Student: This cupin from Pseudonocardiales has hydrophobic strands bordered by polar and charged side chains. How can a nanobody cover the greasy surface while satisfying its rim?

The target is: MYTVTTDDQSQQQVDALPAEALAPFAEARATLEVAPWNGAPYHKHRPDSPMRALTFGPAGQGDIVYLILDDRRRVDMLVVVWLS

The starting nanobody is: QVQLVESGGGLVQAGGSLRLSCAASGRTSSILLMGWFRQAPGKERDIVAAININSGTAYYADSVKGRFTISRDNAKNTVYLQMNSLKPEDTAVYYCNALLPGSGGRRLEESWGQGTQVTVSS

Predicted complex (target, then binder):
Amino acid sequence: MYTVTTDDQSQQQVDALPAEALAPFAEARATLEVAPWNGAPYHKHRPDSPMRALTFGPAGQGDIVYLILDDRRRVDMLVVVWLS
Amino acid sequence: QVQLVESGGGLVQAGGSLRLSCAASGRTSSILLMGWFRQAPGKERDIVAAININSGTAYYADSVKGRFTISRDNAKNTVYLQMNSLKPEDTAVYYCNALLPGSGGRRLEESWGQGTQVTVSS
């Protein structure tokens, strides 16, 4: 499993998620722990890039932009947004 | 809404150093993340380093960690990439990127600079 981390900024974005986003976010975070390469490449033209995005929420309202550090088995969440 | 202007590229011998700058203007208070990407000949653009603007936390691709440092000067709306111990493999066009909240139903949007050439000779 991968260790999923935040910084102070991305954690504030997580803390600001509305109640309806919390369960979908928990599911997305669990996906990053188990299978971080299942997210889409952030830039479609670089499918093997470690910079990726995972869309979450039942209507695709949220995105996590993250960086995979495979040699450290770590995922750094850079940006978390939810479009209400 | 955000314009990015890179500078500092050039020709340098292997083992040398360069410092790239990216000055942002326009709607800069909305920027969430800035980063540097590079595109080597015959390849697609890929991540080098990124920095969360408000926290100042830096992130690096494995190929440059320990050699490159990204930093910011929020008073100048400028991000820097200090590149040390340069190798011929670092030869590429380096692009500045900014990630912002989107508009018109989009969650996120990006702005890109024009690119600056870095050439490392052996």

Tutor: All structures and binding outcomes here are computational predictions, not measurements. Numbering is sequential along each chain and follows no antibody scheme. Every swap is in the nanobody.

Student: What happens with S55R+R107K?

Tutor: In CDR2, Ser55 hydrogen-bonds to target Asp7 and Gln9; in CDR3, Arg107 forms a salt bridge with target Asp63. Predicted affinity falls, so the start remains the incumbent, our best so far. Arg55 merely rests against target Asp8, and Lys107 lacks the salt bridge. Either polar loss could be responsible.

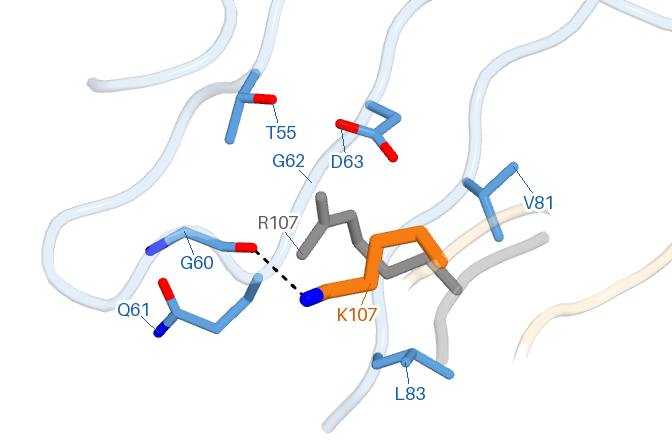
R107K is shown near target Gln61, Asp63 and Leu83, with the old side chain gray, the new orange and the target blue. The close-ups each come from a single predicted structure, whose polar contacts are dashed; the discussion ignores those that don't recur across predictions.

Student: And N54S+P101I?

Tutor: Asn54 meets target Gln9 with a backbone hydrogen bond, while Pro101 in CDR3 has no lasting contact. Computed binding goes up, and both swaps are kept. Ser54 preserves that bond and Ile101 finds no partner, so the contacts leave the gain unexplained.

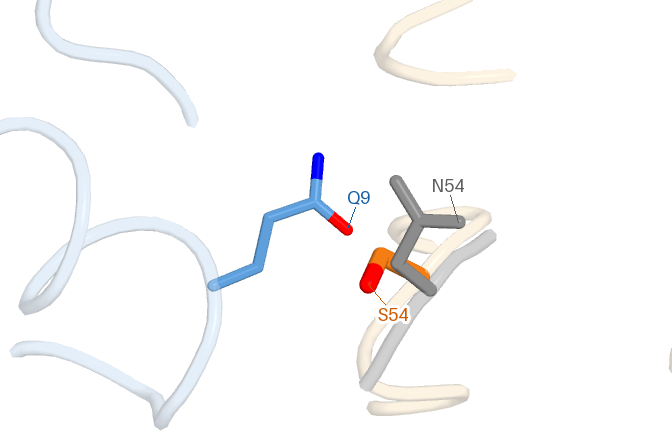
N54S is shown beside target Gln9.

Student: What about L32I+N52R?

Tutor: Leu32 in CDR1 lies against target Val79, its backbone bonding to Gln9. Asn52 in CDR2 hydrogen-bonds to target Asp7 and the Leu78 backbone. Predicted affinity falls sharply against the incumbent, and no reliable binding arrangement emerges. Arginine may crowd the site, or isoleucine's branching may fit poorly.

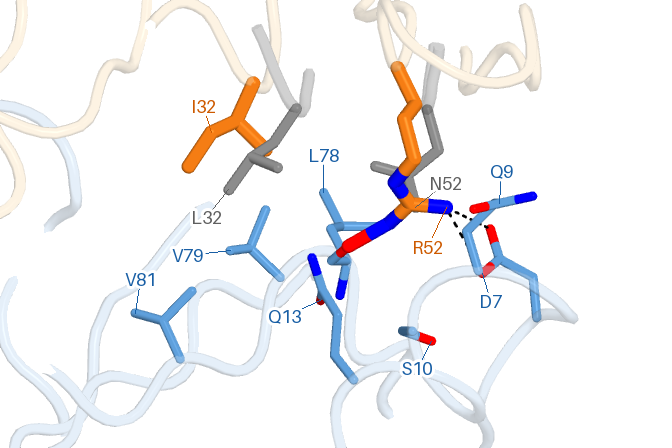
L32I+N52R is shown with target Asp7, Gln9, Leu78 and Val79.

Student: How does I53V+T57E fare?

Tutor: Both sit in CDR2, where the Ile53 backbone bonds to target Gln9 and Thr57 bonds to target Asp7. The pair is predicted to be very damaging. Both hydrogen bonds disappear, and Glu57 brings a negative charge beside that aspartate, which plausibly repels it.

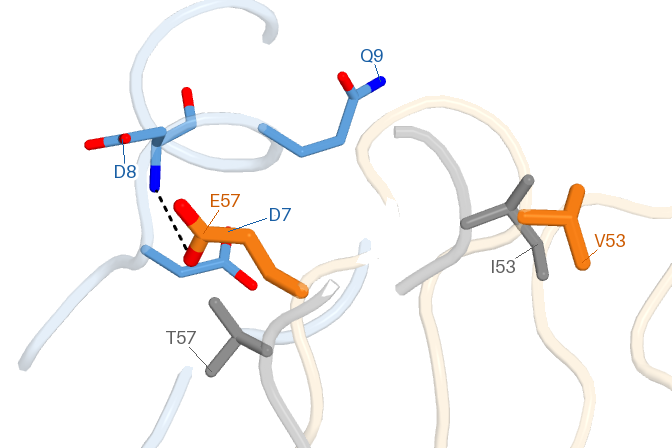
I53V+T57E is shown with target Asp7, Asp8 and Gln9.

Student: And A58G+L100Y?

Tutor: Neither Ala58 in CDR2 nor Leu100 in CDR3 consistently touches the target. Predicted affinity rises, making this the incumbent. The replacements also lack steady contacts, although framework Phe37 now reaches target Tyr42. The benefit may be indirect, through loop shape.

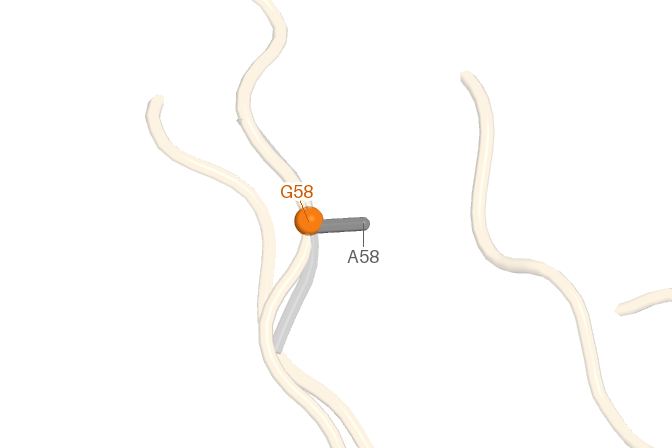
A58G is shown with no target residue close enough to draw.

Student: What does L32V+L108G do?

Tutor: Leu32 covers target Val79, and Leu108 in CDR3 covers target Val81 and Leu83. Computed binding goes down steeply, with no dependable placement of the nanobody. Shortening both leucines probably removes too much hydrophobic contact.

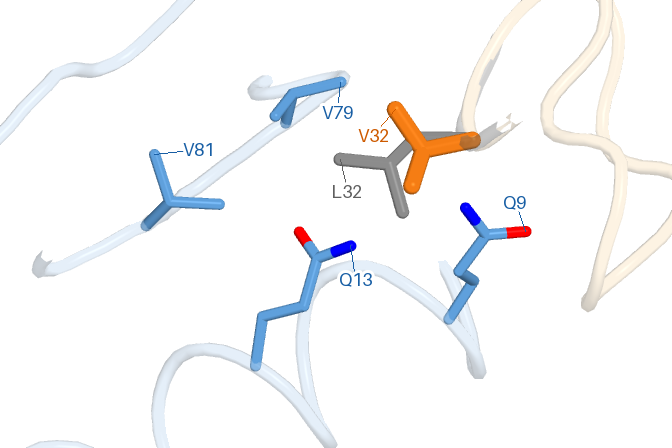
L32V, laid onto the earlier design's pose, is shown with target Gln9, Gln13, Val79 and Val81.

Student: What about L99F+R106G?

Tutor: In CDR3, Leu99 grazes target Tyr42, Val65 and Val79, while Arg106 skims target Leu83 and Ser84. This is expected to be a much weaker binder. Phe99 presses against target Tyr42 and Met51, but framework contacts with target Tyr42, His45 and Arg46 are lost. The ring may displace its neighbors, or glycine may loosen the loop.

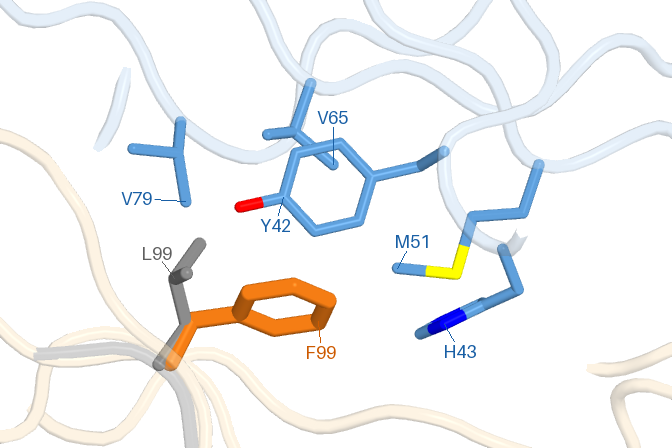
L99F is shown among target Tyr42, Met51, Val65 and Val79.

Student: And I53Q+E110M?

Tutor: Ile53 bonds through its backbone to target Gln9, and Glu110 in CDR3 hydrogen-bonds to target His43. The pair is predicted to be tolerated, with little change, so the incumbent stays. Gln53 keeps the backbone bond. Met110 trades its predecessor's hydrogen bond for packing against target Tyr42, perhaps an even exchange.

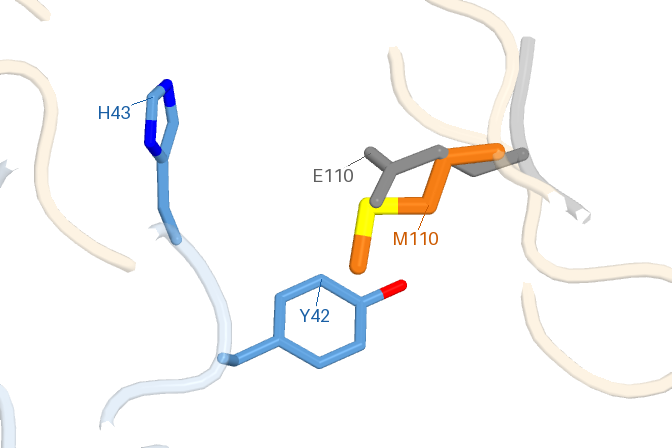
E110M is shown beside target Tyr42 and His43.

Student: What follows from S54N+S55G?

Tutor: Both serines contact target Gln9, and Ser55 also bonds to target Asp7. Predicted affinity decreases greatly. Asn54 keeps its backbone bond, but Gly55 has no stable contact. Losing the Ser55 hydroxyl is a plausible cost, as in the first trial, though undoing N54S may contribute.

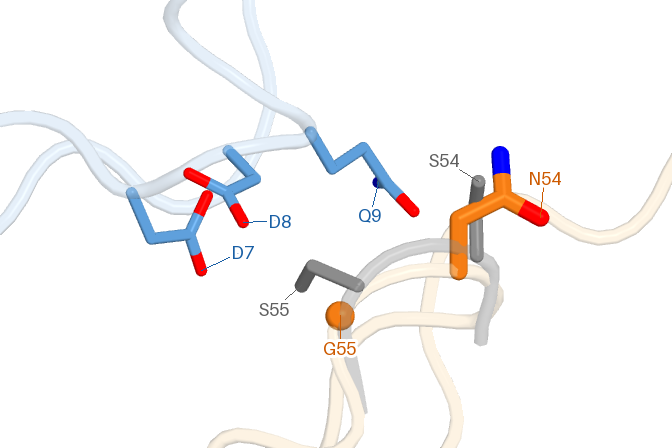
S54N+S55G is shown with target Asp7, Asp8 and Gln9.

Student: How about R106Y+L108I?

Tutor: Arg106 only brushes the target's end, whereas Leu108 sits on target Val81 and Leu83. Computed binding goes down a long way. Tyr106 meets target Ser84, and Ile108 retains target Val81 but misses Leu83. Side-chain shape may therefore matter as well as hydrophobicity, although the tyrosine could share the blame.

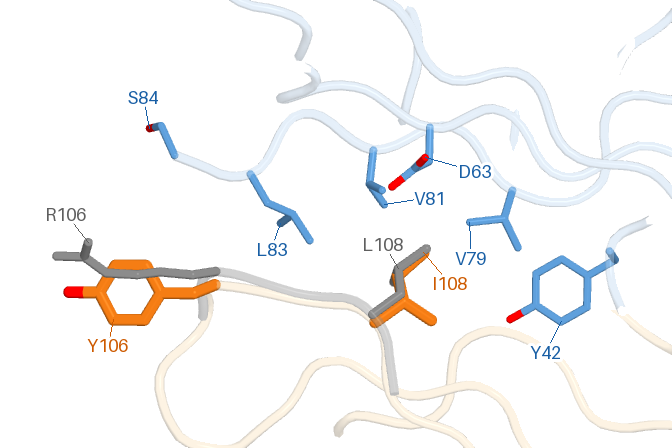
R106Y+L108I is shown with target Val81, Leu83 and Ser84.

Student: And L32N+R106S?

Tutor: Leu32 rests on target Val79, and Arg106 is peripheral. This trial is predicted to be strongly damaging. Ser106 remains marginal, while Asn32 gains a hydrogen bond to target Gln13 and leaves the valine. The new bond probably cannot repay the lost nonpolar packing.

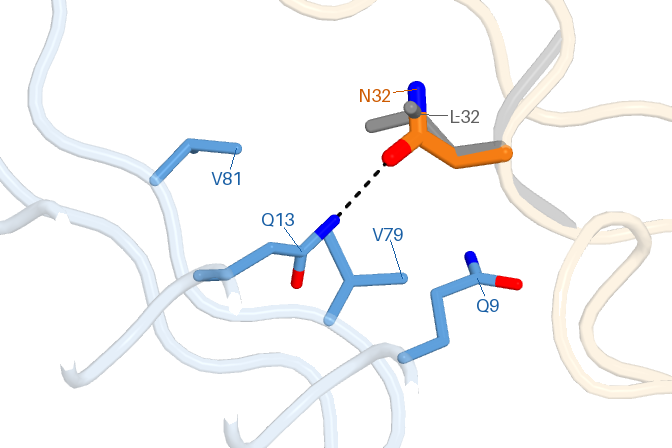
L32N is shown near target Gln9, Gln13 and Val79.

Student: What happens with L32G+S54G?

Tutor: Leu32 and Ser54 both make backbone bonds to target Gln9, and the leucine also covers target Val79. Predicted affinity falls heavily, and the docking becomes uncertain. Glycine can still make backbone bonds, so lost packing or floppier loops are likely explanations.

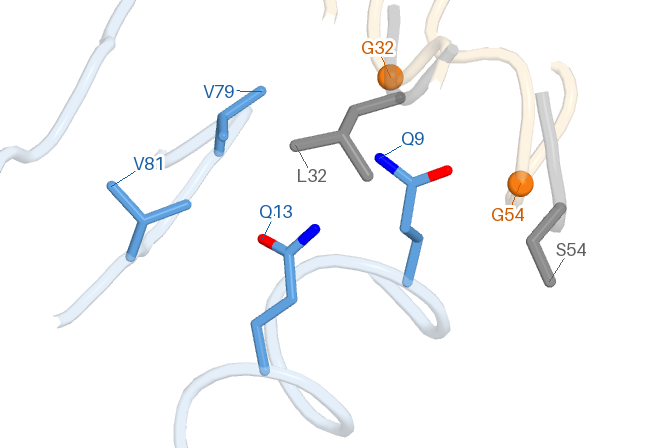
L32G+S54G is shown with target Gln9, Gln13, Val79 and Val81.

Student: What about N52A+E110Q?

Tutor: Asn52 bonds to target Asp7 and Leu78, and Glu110 to target His43. Predicted affinity increases, and both swaps join the incumbent. Ala52 simply touches target Gln9, to which the nanobody's Ser54 gains a hydrogen bond. Gln110 lies against target Tyr42 and bonds to its backbone, while the nanobody's Asn97 also bonds to that tyrosine. Alanine may let CDR2 settle, and glutamine can donate hydrogen bonds where glutamate cannot, but neither effect is isolated.

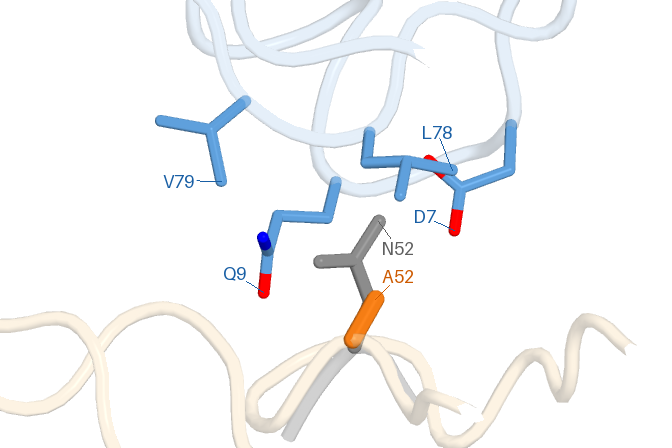
N52A is shown with target Asp7, Gln9, Leu78 and Val79.

Student: And R107L+L108K?

Tutor: Arg107 now scarcely reaches target Leu83, while Leu108 contacts target Asp63, Val81 and Leu83. The variant is expected to be a far weaker binder. Leu107 stays peripheral. Lys108 forms a salt bridge with the aspartate but abandons both hydrophobic partners, apparently a poor trade.

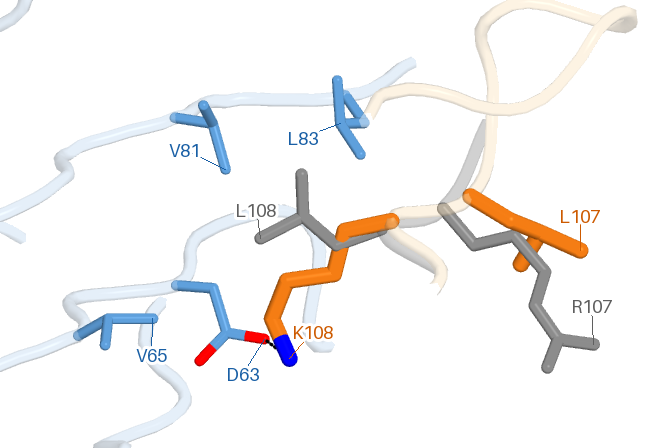
R107L+L108K is shown with target Asp63, Val65, Val81 and Leu83.

Student: How does A50Y+L108W fare?

Tutor: Ala50 in CDR2 lightly touches target Leu78, and Leu108 occupies that same hydrophobic patch. Computed binding goes down sharply. Tyr50 reaches target Met51, while Trp108 contacts target Tyr42 and Asp63, leaving Val81 and Leu83. Framework Asp46 also loses contacts, suggesting that the added bulk shifts the interface.

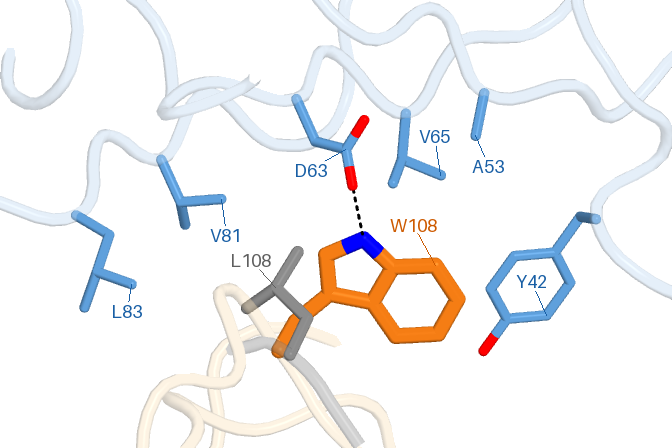
L108W is shown among target Tyr42, Asp63, Val81 and Leu83.

Student: And L33Q+N97F?

Tutor: Leu33 in CDR1 covers target Leu78 and Val79, and Asn97 in CDR3 bonds to target Tyr42. Predicted affinity decreases greatly. Gln33 makes only glancing contacts, and Phe97 touches target Tyr42 and Met51 without the hydrogen bond. A polar group on greasy strands and a ring replacing a bonding amide could both hurt.

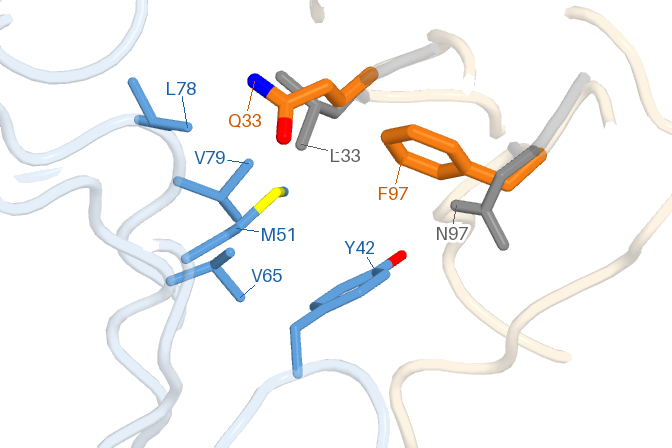
L33Q+N97F is shown with target Tyr42, Met51, Leu78 and Val79.

Student: Which design comes out best?

Tutor: The incumbent carrying N52A+N54S+A58G+L100Y+P101I+E110Q is expected to be a much stronger binder than the start, with a confidently modelled interface.

Its sequence is: QVQLVESGGGLVQAGGSLRLSCAASGRTSSILLMGWFRQAPGKERDIVAAIAISSGTGYYADSVKGRFTISRDNAKNTVYLQMNSLKPEDTAVYYCNALYIGSGGRRLEQSWGQGTQVTVSS

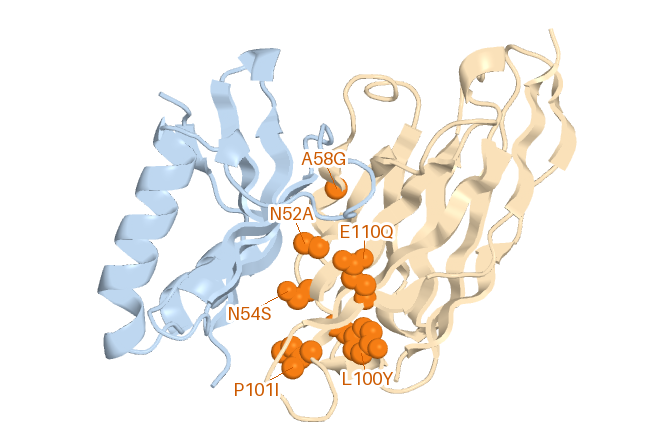
The whole complex shows the target in pale blue and the nanobody in pale orange, with side chains changed from the start as orange spheres.

Student: What does this target want from a binder?

Tutor: The predictions favor leucines at nanobody positions 32, 33, 99 and 108, covering target Val65, Leu78, Val79, Val81 and Leu83. Beside target Asp7 and Gln9, they favor a compact CDR2, with a small residue at 52 and hydroxyls at 54, 55 and 57. Neutral amides at 97 and 110 suit target Tyr42, while framework Asp46 pairs with target Arg46, a contact no swap tests directly.

They disfavor shrinking, reshaping or enlarging those leucines, making them polar, or putting long charged residues into CDR2. Because every trial pairs two swaps, these individual preferences remain inferences.